# Fitting a nanobody to a helix of mixed chemistry

How does a binder cover an oily patch of helix without mishandling the charges around it? Hydrophobic side chains benefit from being buried, whereas charged ones need water or a polar partner. That was the problem posed by this site on a polymerase beta nucleotidyltransferase domain-containing protein from Campylobacterota.

The target sequence: MINKNIIIQELKNIKPLYEKEGIILVGLFGSYAQDKQHQFSDIDIAYKMDYKKFSQKYKDGFSKLLRIDAIKNELTDRFKTRVDLVPDENKKLFDRLLYV

The starting binder, a nanobody: QWQLVESGGGLVQAGGSLRLSCTASGRIFNFAGTGWYRQTAGNEREWVAFILASGIIGYADSVKGRFTISRDNAKNTVYLQMNSLKPEDTAVYYCARARYIPADASFDFYWGQGTPVTVSS

Predicted starting complex, target first:
Amino acid sequence: MINKNIIIQELKNIKPLYEKEGIILVGLFGSYAQDKQHQFSDIDIAYKMDYKKFSQKYKDGFSKLLRIDAIKNELTDRFKTRVDLVPDENKKLFDRLLYV
Amino acid sequence: QWQLVESGGGLVQAGGSLRLSCTASGRIFNFAGTGWYRQTAGNEREWVAFILASGIIGYADSVKGRFTISRDNAKNTVYLQMNSLKPEDTAVYYCARARYIPADASFDFYWGQGTPVTVSS
């Protein structure tokens, strides 16, 4: 069964790939970070956007959110578990965040 | 073969409302999302609102609180409800739908013909 240690290691491995387009994987939070996950728990991942870099390819809000949603689906396919991507703008998330 | 058909445009007084529709004909493969754009004479198309297949919705700052995007999957239709219309909302409105291409990590965009909206002062 996938756990927080496996998730964190894989996120570290792929982090540079997304950074090239301007999406910075920050860390894991939620039930998986707290070892409270069950069979249907989502993997909750915090991210930041390098707006200037991301805007080089994705010019408007529609295209940006299309790409973010596609990244969510790519991660879901990688982990075989639903992934939720959350912007790192909610300071409450930092209290439980496992950094990558 | 399939098509995007926009409808619901027209002439309306400032403060009025219109509802635009974007319907895809035929059996439609999964679109990643649908967006509304508008274009005034001599300018590039600008993004107005979108709804992703996942249900995520976004609006341009200029229309927040006045426009509402929604969908009816049974009718393969996306709506743009435009309330409190202003003369600066006058434009040709275009529906765009995105198909994700996994092999290239890219999107193909498909456009409707456009539906004109005129808001008189």

All structures here were modelled, so read every effect on binding as a prediction, not a measurement. Residues are numbered sequentially along each chain, not by an antibody scheme.

The target's Phe62, Leu65 and Leu66 formed the patch, flanked by Asp60, Arg67, Asp69 and Glu74. The nanobody met one end with framework residues Tyr37 and Trp47, and covered the rest mainly with two of its binding loops, CDR2 and CDR3. Each round altered the working design, meaning the best so far, and was judged against it.

## CDR2 and the hydrophobic patch

In round 1, the binder substitution Phe50Glu was predicted to impair binding. The phenylalanine had rested against the target's Gly61, Phe62 and Leu65, and the variant could not be placed reliably. A carboxylate probably paid too much to leave water for such nonpolar surroundings, and the starting design stayed.

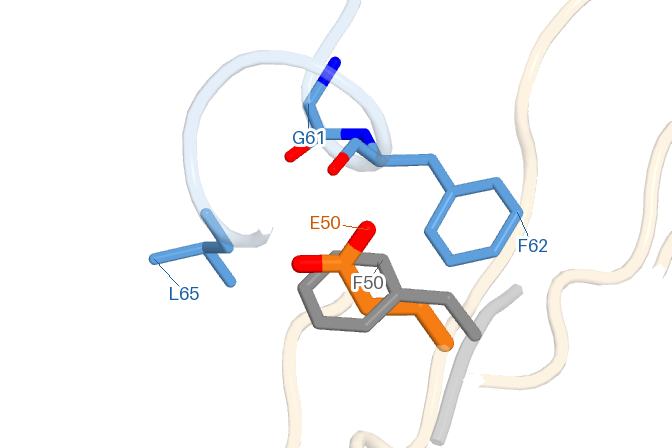
Phe50Glu, with the old side chain in gray, the new one in orange, and target Gly61, Phe62 and Leu65 in blue. In every panel, a dashed line is a polar contact in that particular model; the description keeps to bonds found in a majority of the models.

Round 2 tried Leu52Tyr + Ala98Leu, which scored far below the working design. The binder's Leu52 had touched target Phe62, Leu65, Leu66 and Asp69, while its Ala98 lay against target Leu66. With both enlarged, no convincing complex emerged. Crowding was plausible, though it could not be assigned to either substitution.

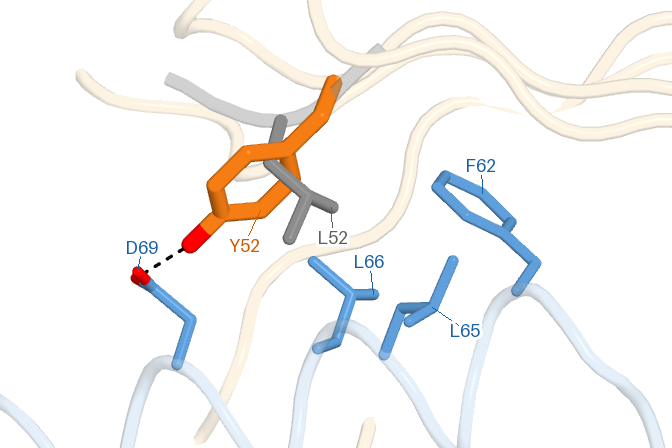
Leu52Tyr beside target Phe62, Leu65, Leu66 and Asp69.

Leu52Phe alone, in round 3, was a large predicted loss. The leucine's contacts across the patch again gave way to an uncertain placement. Since phenylalanine is also hydrophobic, the likely trouble was shape: a broad, rigid ring may not have fitted where leucine did.

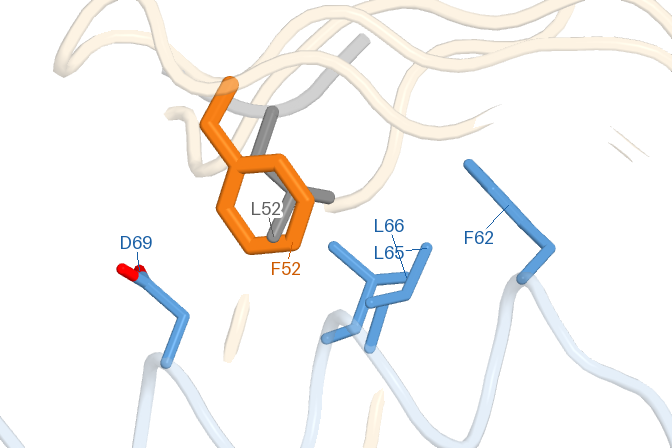
Leu52Phe with target Phe62, Leu65, Leu66 and Asp69.

## CDR1, CDR3 and the rim of the site

Round 4 combined Gly33Ile + Ala105Phe and was expected to hurt badly. The binder's Gly33 had only grazed target Phe62 and Leu66, and its Ala105 had brushed target Lys57, Tyr58 and Arg67. The variant had no dependable binding arrangement. Light contact need not mean spare room, and either larger residue could have crowded the interface or distorted its loop.

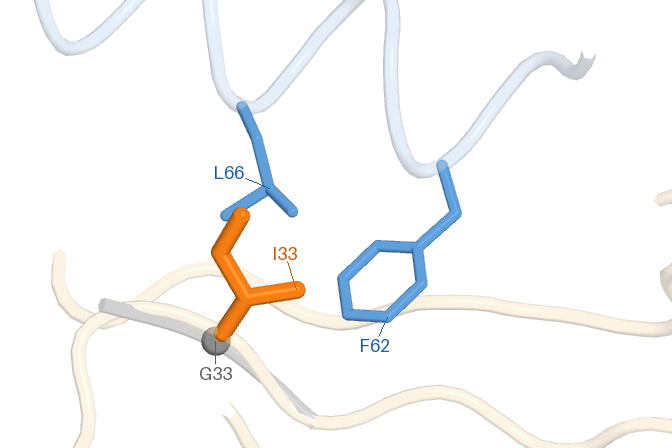
Gly33Ile near target Phe62 and Leu66, with the variant laid onto the earlier design's pose.

In round 5, Phe109Tyr was predicted to improve binding. Both rings lay against the target's Phe62 and Leu66, and no new hydrogen bond to the target appeared. Tyrosine kept the aromatic surface while adding a polar tip, but the contacts did not explain its advantage. Tyr109 entered the working design.

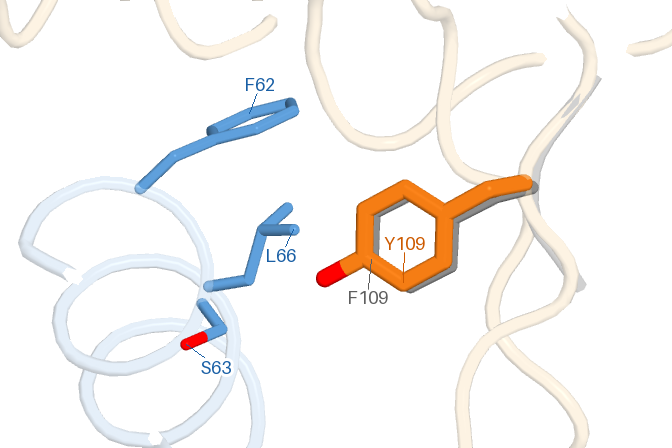
Phe109Tyr beside target Phe62, Ser63 and Leu66.

Tyr100Phe + Phe107Tyr, in round 6, scored far below that design. The binder's Tyr100 had touched target Ala70 and hydrogen-bonded to Glu74, while its Phe107 leaned on target Leu66 and Arg67. Removing one hydroxyl and adding another left the complex poorly defined. A lost hydrogen bond or an awkwardly buried polar group could each have been responsible.

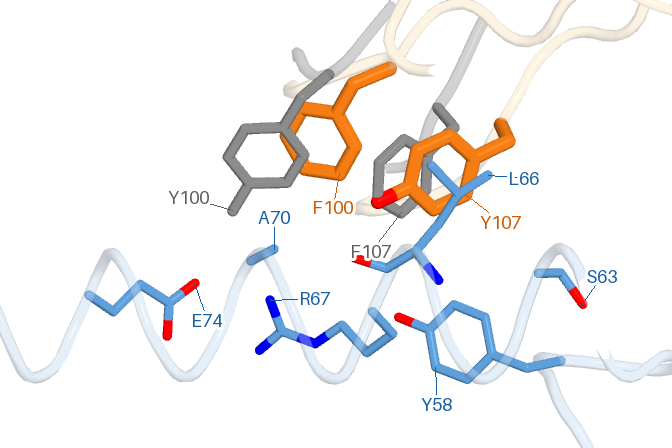
Tyr100Phe + Phe107Tyr among target Tyr58, Ser63, Leu66, Arg67, Ala70 and Glu74.

Round 7, Ser54Lys + Phe107Thr, brought a large predicted loss. The binder's Ser54 by then only skimmed target Asp69. Lysine could in principle have paired with that acid, but no trustworthy structure showed it doing so. Threonine, meanwhile, offered much less surface than the ring that had covered target Leu66 and Arg67. The two effects could not be separated, and neither substitution was kept.

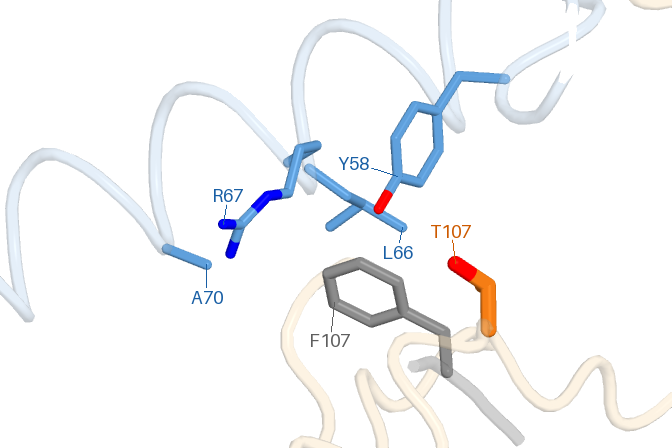
Phe107Thr with target Tyr58, Leu66, Arg67 and Ala70.

## Where CDR2 and CDR3 share the helix

In round 8, Leu52Met scored above the working design. Methionine kept the leucine's target partners, Phe62, Leu65, Leu66 and Asp69. Elsewhere, binder Ala98 gained contact with target Phe62, and binder Phe107 with target Ala70. An unbranched, flexible chain may have let the surfaces settle together in a way that the rings could not. Met52 was carried forward.

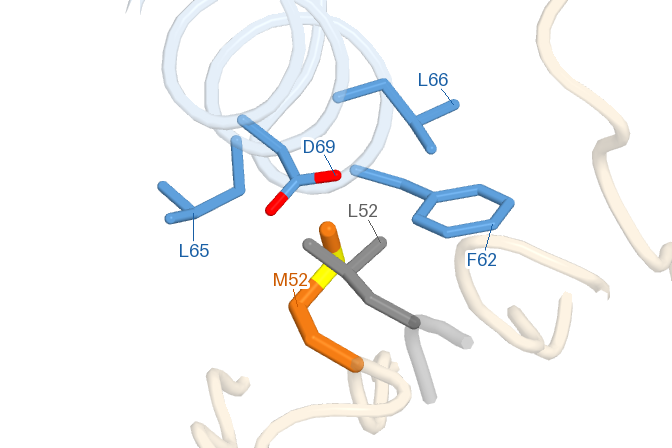
Leu52Met against target Phe62, Leu65, Leu66 and Asp69.

Ala105Pro + Tyr109Phe, in round 9, was expected to hurt. The binder's Ala105 had no persistent partner at this stage, and proline only brushed target Tyr58 and Arg67. The ring at binder position 109 still met target Phe62 and Leu66, but binder Ala98 lost its contact with Phe62. The result agreed with the earlier preference for tyrosine, although proline's restricted backbone might also have contributed.

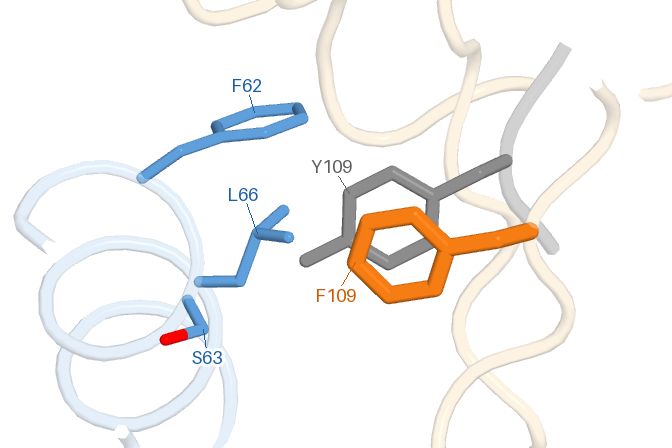
Tyr109Phe beside target Phe62, Ser63 and Leu66.

Round 10 paired Phe50Val + Phe107Leu and gave a large predicted gain. Valine retained target Phe62 while giving up Gly61 and Leu65. Leucine met target Tyr58, Ser63 and Leu66, where the ring had met Leu66 and Ala70. Beyond those positions, binder Ile56 now reached target Leu65, and binder Tyr100 lay along target Arg67 and hydrogen-bonded to it. The smaller hydrophobic side chains apparently let their neighbours engage. Both joined the working design.

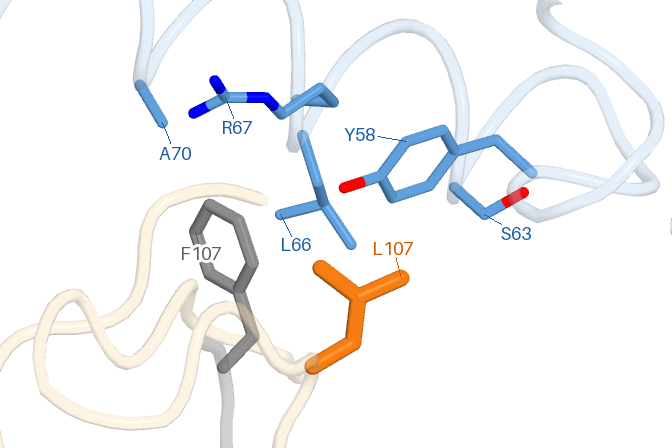
Phe107Leu among target Tyr58, Ser63, Leu66, Arg67 and Ala70.

Round 11 made the single reversal Val50Phe, which was predicted to impair binding. The ring recovered target Gly61 and Leu65, but binder Ile56 lost Leu65 and binder Tyr100 lost its hydrogen bond to target Arg67. This isolated a contribution from valine, which stayed. It also showed that a side chain could touch more of the target while the design as a whole fared worse.

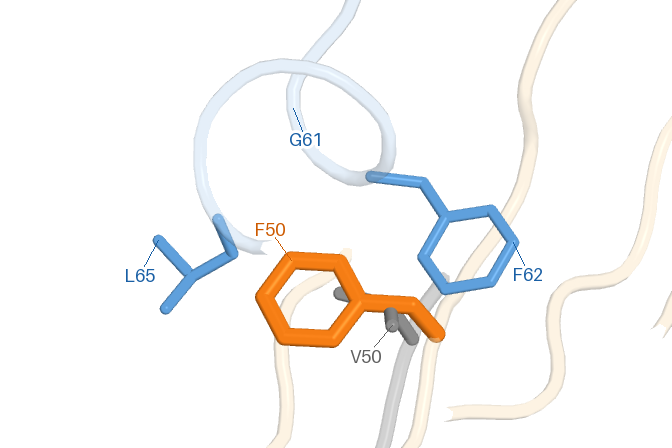
Val50Phe with target Gly61, Phe62 and Leu65.

In round 12, Thr34Phe + Met52Ile scored far below the working design. Binder position 34 remained at the fringe of target Phe62. Isoleucine kept target Leu65 and Leu66 and picked up Asp69, but lost methionine's contact with Phe62. Binder Ser54 gained a hydrogen bond to target Asp69, while binder Ala98 parted from target Leu66. Hydrophobic fit seemed to have been traded for a polar contact at the rim, though either substitution could have caused it.

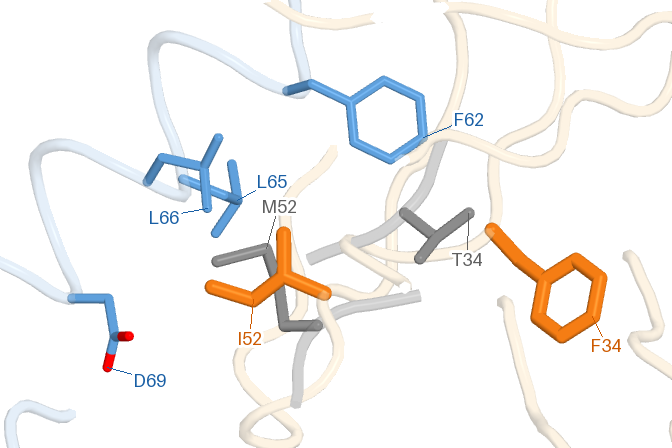
Thr34Phe + Met52Ile near target Phe62, Leu65, Leu66 and Asp69.

## CDR3 and the charged flank

Arg99Phe, in round 13, was expected to hurt severely. The arginine had made only glancing contact with target Leu66, and phenylalanine found no lasting partner. Yet binder Tyr100 lost its hydrogen bond to target Arg67, and binder Leu107 left target Tyr58. The arginine may therefore have helped to hold CDR3 in shape, and it was retained.

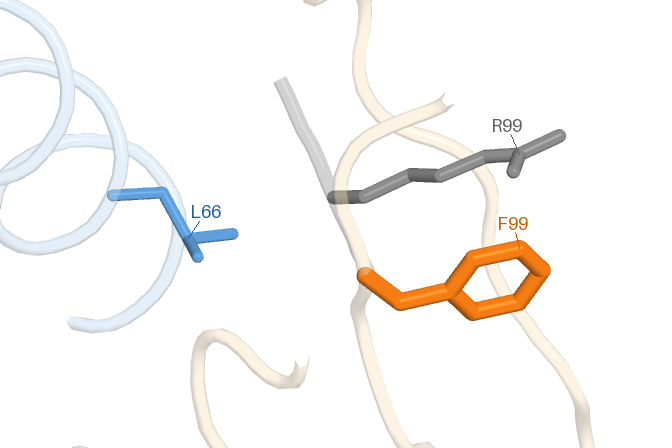
Arg99Phe near target Leu66.

Round 14 introduced Tyr100Glu, a large predicted loss. Tyrosine had rested on target Arg67 and Ala70 and hydrogen-bonded to the arginine. One might have expected glutamate to form a salt bridge there. Instead it touched and hydrogen-bonded to target Asn73, with its charge close to the negative Asp69. Binder Trp47 also lost target Phe62, binder Leu107 lost target Tyr58, and the backbone of binder Ala105 lost its hydrogen bond to target Lys57. Repulsion and the missing ring probably unsettled the wider interface.

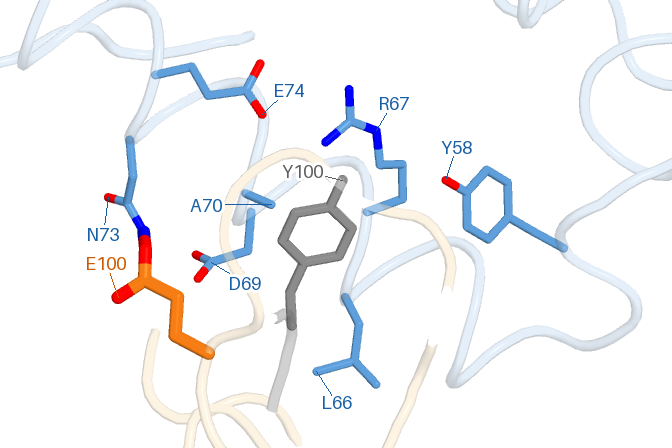
Tyr100Glu among target Tyr58, Leu66, Arg67, Asp69, Ala70, Asn73 and Glu74.

## Around the target's Phe62

In round 15, Thr34Ile + Ala96Met was predicted to impair binding greatly. Both original residues had been marginal neighbours of target Phe62. Isoleucine made no consistent contact, whereas methionine settled against that ring. Binder Ala32 and Trp47 gained target Leu66 and Leu65, respectively. However, the binder's Ile56, Ala98 and Tyr100 lost their respective packing against target Leu65, Leu66 and Arg67. Together, the substitutions seemed to displace more useful contacts than they created.

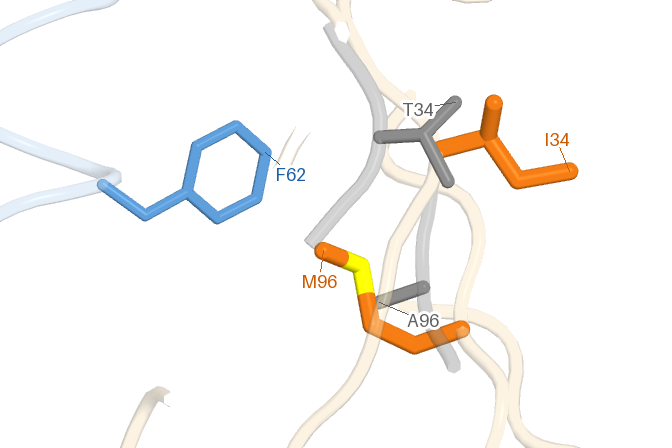
Thr34Ile + Ala96Met beside target Phe62.

Gly35Tyr, in round 16, scored far below the working design. The glycine had lain just within reach of target Phe62, and with tyrosine there the nanobody found no reliable position. The absence of a side chain probably left room that the target's ring needed.

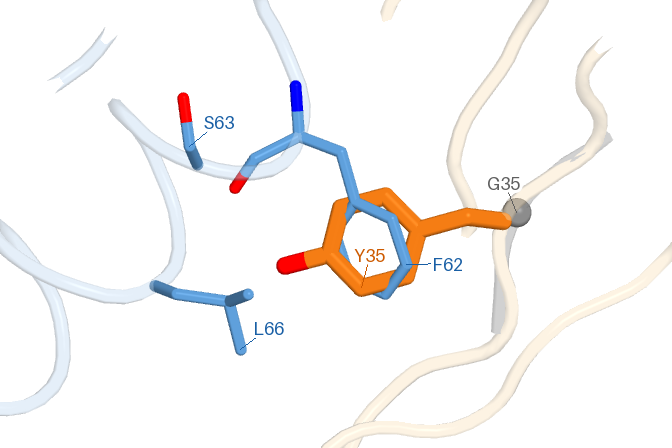
Gly35Tyr near target Phe62, Ser63 and Leu66, with the variant laid onto the earlier design's pose.

## The whole interface

The best design overall came from round 10. It carried Phe50Val + Leu52Met + Phe107Leu + Phe109Tyr, scored far above the start, and had a confidently predicted interface.

Its sequence: QWQLVESGGGLVQAGGSLRLSCTASGRIFNFAGTGWYRQTAGNEREWVAVIMASGIIGYADSVKGRFTISRDNAKNTVYLQMNSLKPEDTAVYYCARARYIPADASLDYYWGQGTPVTVSS

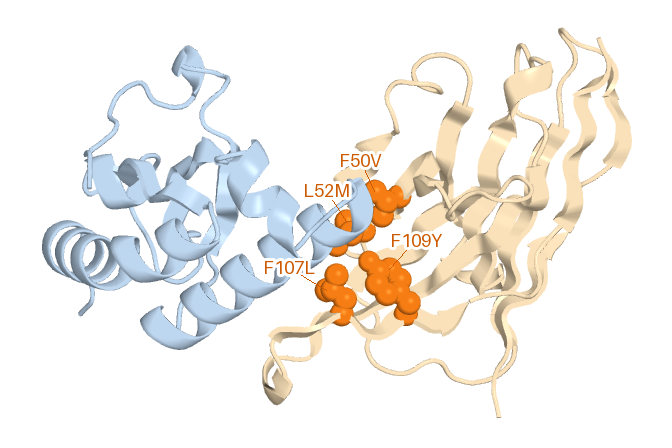
The whole final complex, with the target in pale blue, the binder in pale orange, and side chains that differ from the start as orange spheres.

So what did this target want? The predictions favored a closely fitted hydrophobic cradle for its Phe62, Leu65 and Leu66. On the binder, that meant compact valine at 50, flexible methionine at 52 and tyrosine at 109, with leucine at 107 favored in combination with the valine. Binder Ile56 and Ala98 completed the cradle, along with Tyr37 and Trp47, which were never varied.

At the rim, the favored model met target charges with neutral hydrogen-bonding groups: binder Tyr37 for Asp60, binder Tyr100 for Arg67, and the backbone of binder Ala105 for Lys57. The predictions argued against glutamate at binder positions 50 and 100, and against rings at 35, 52 and 99. Paired substitutions that enlarged the binder's small residues near the patch also fared poorly. Overall, the predictions favored side chains that left their neighbours room to reach the helix.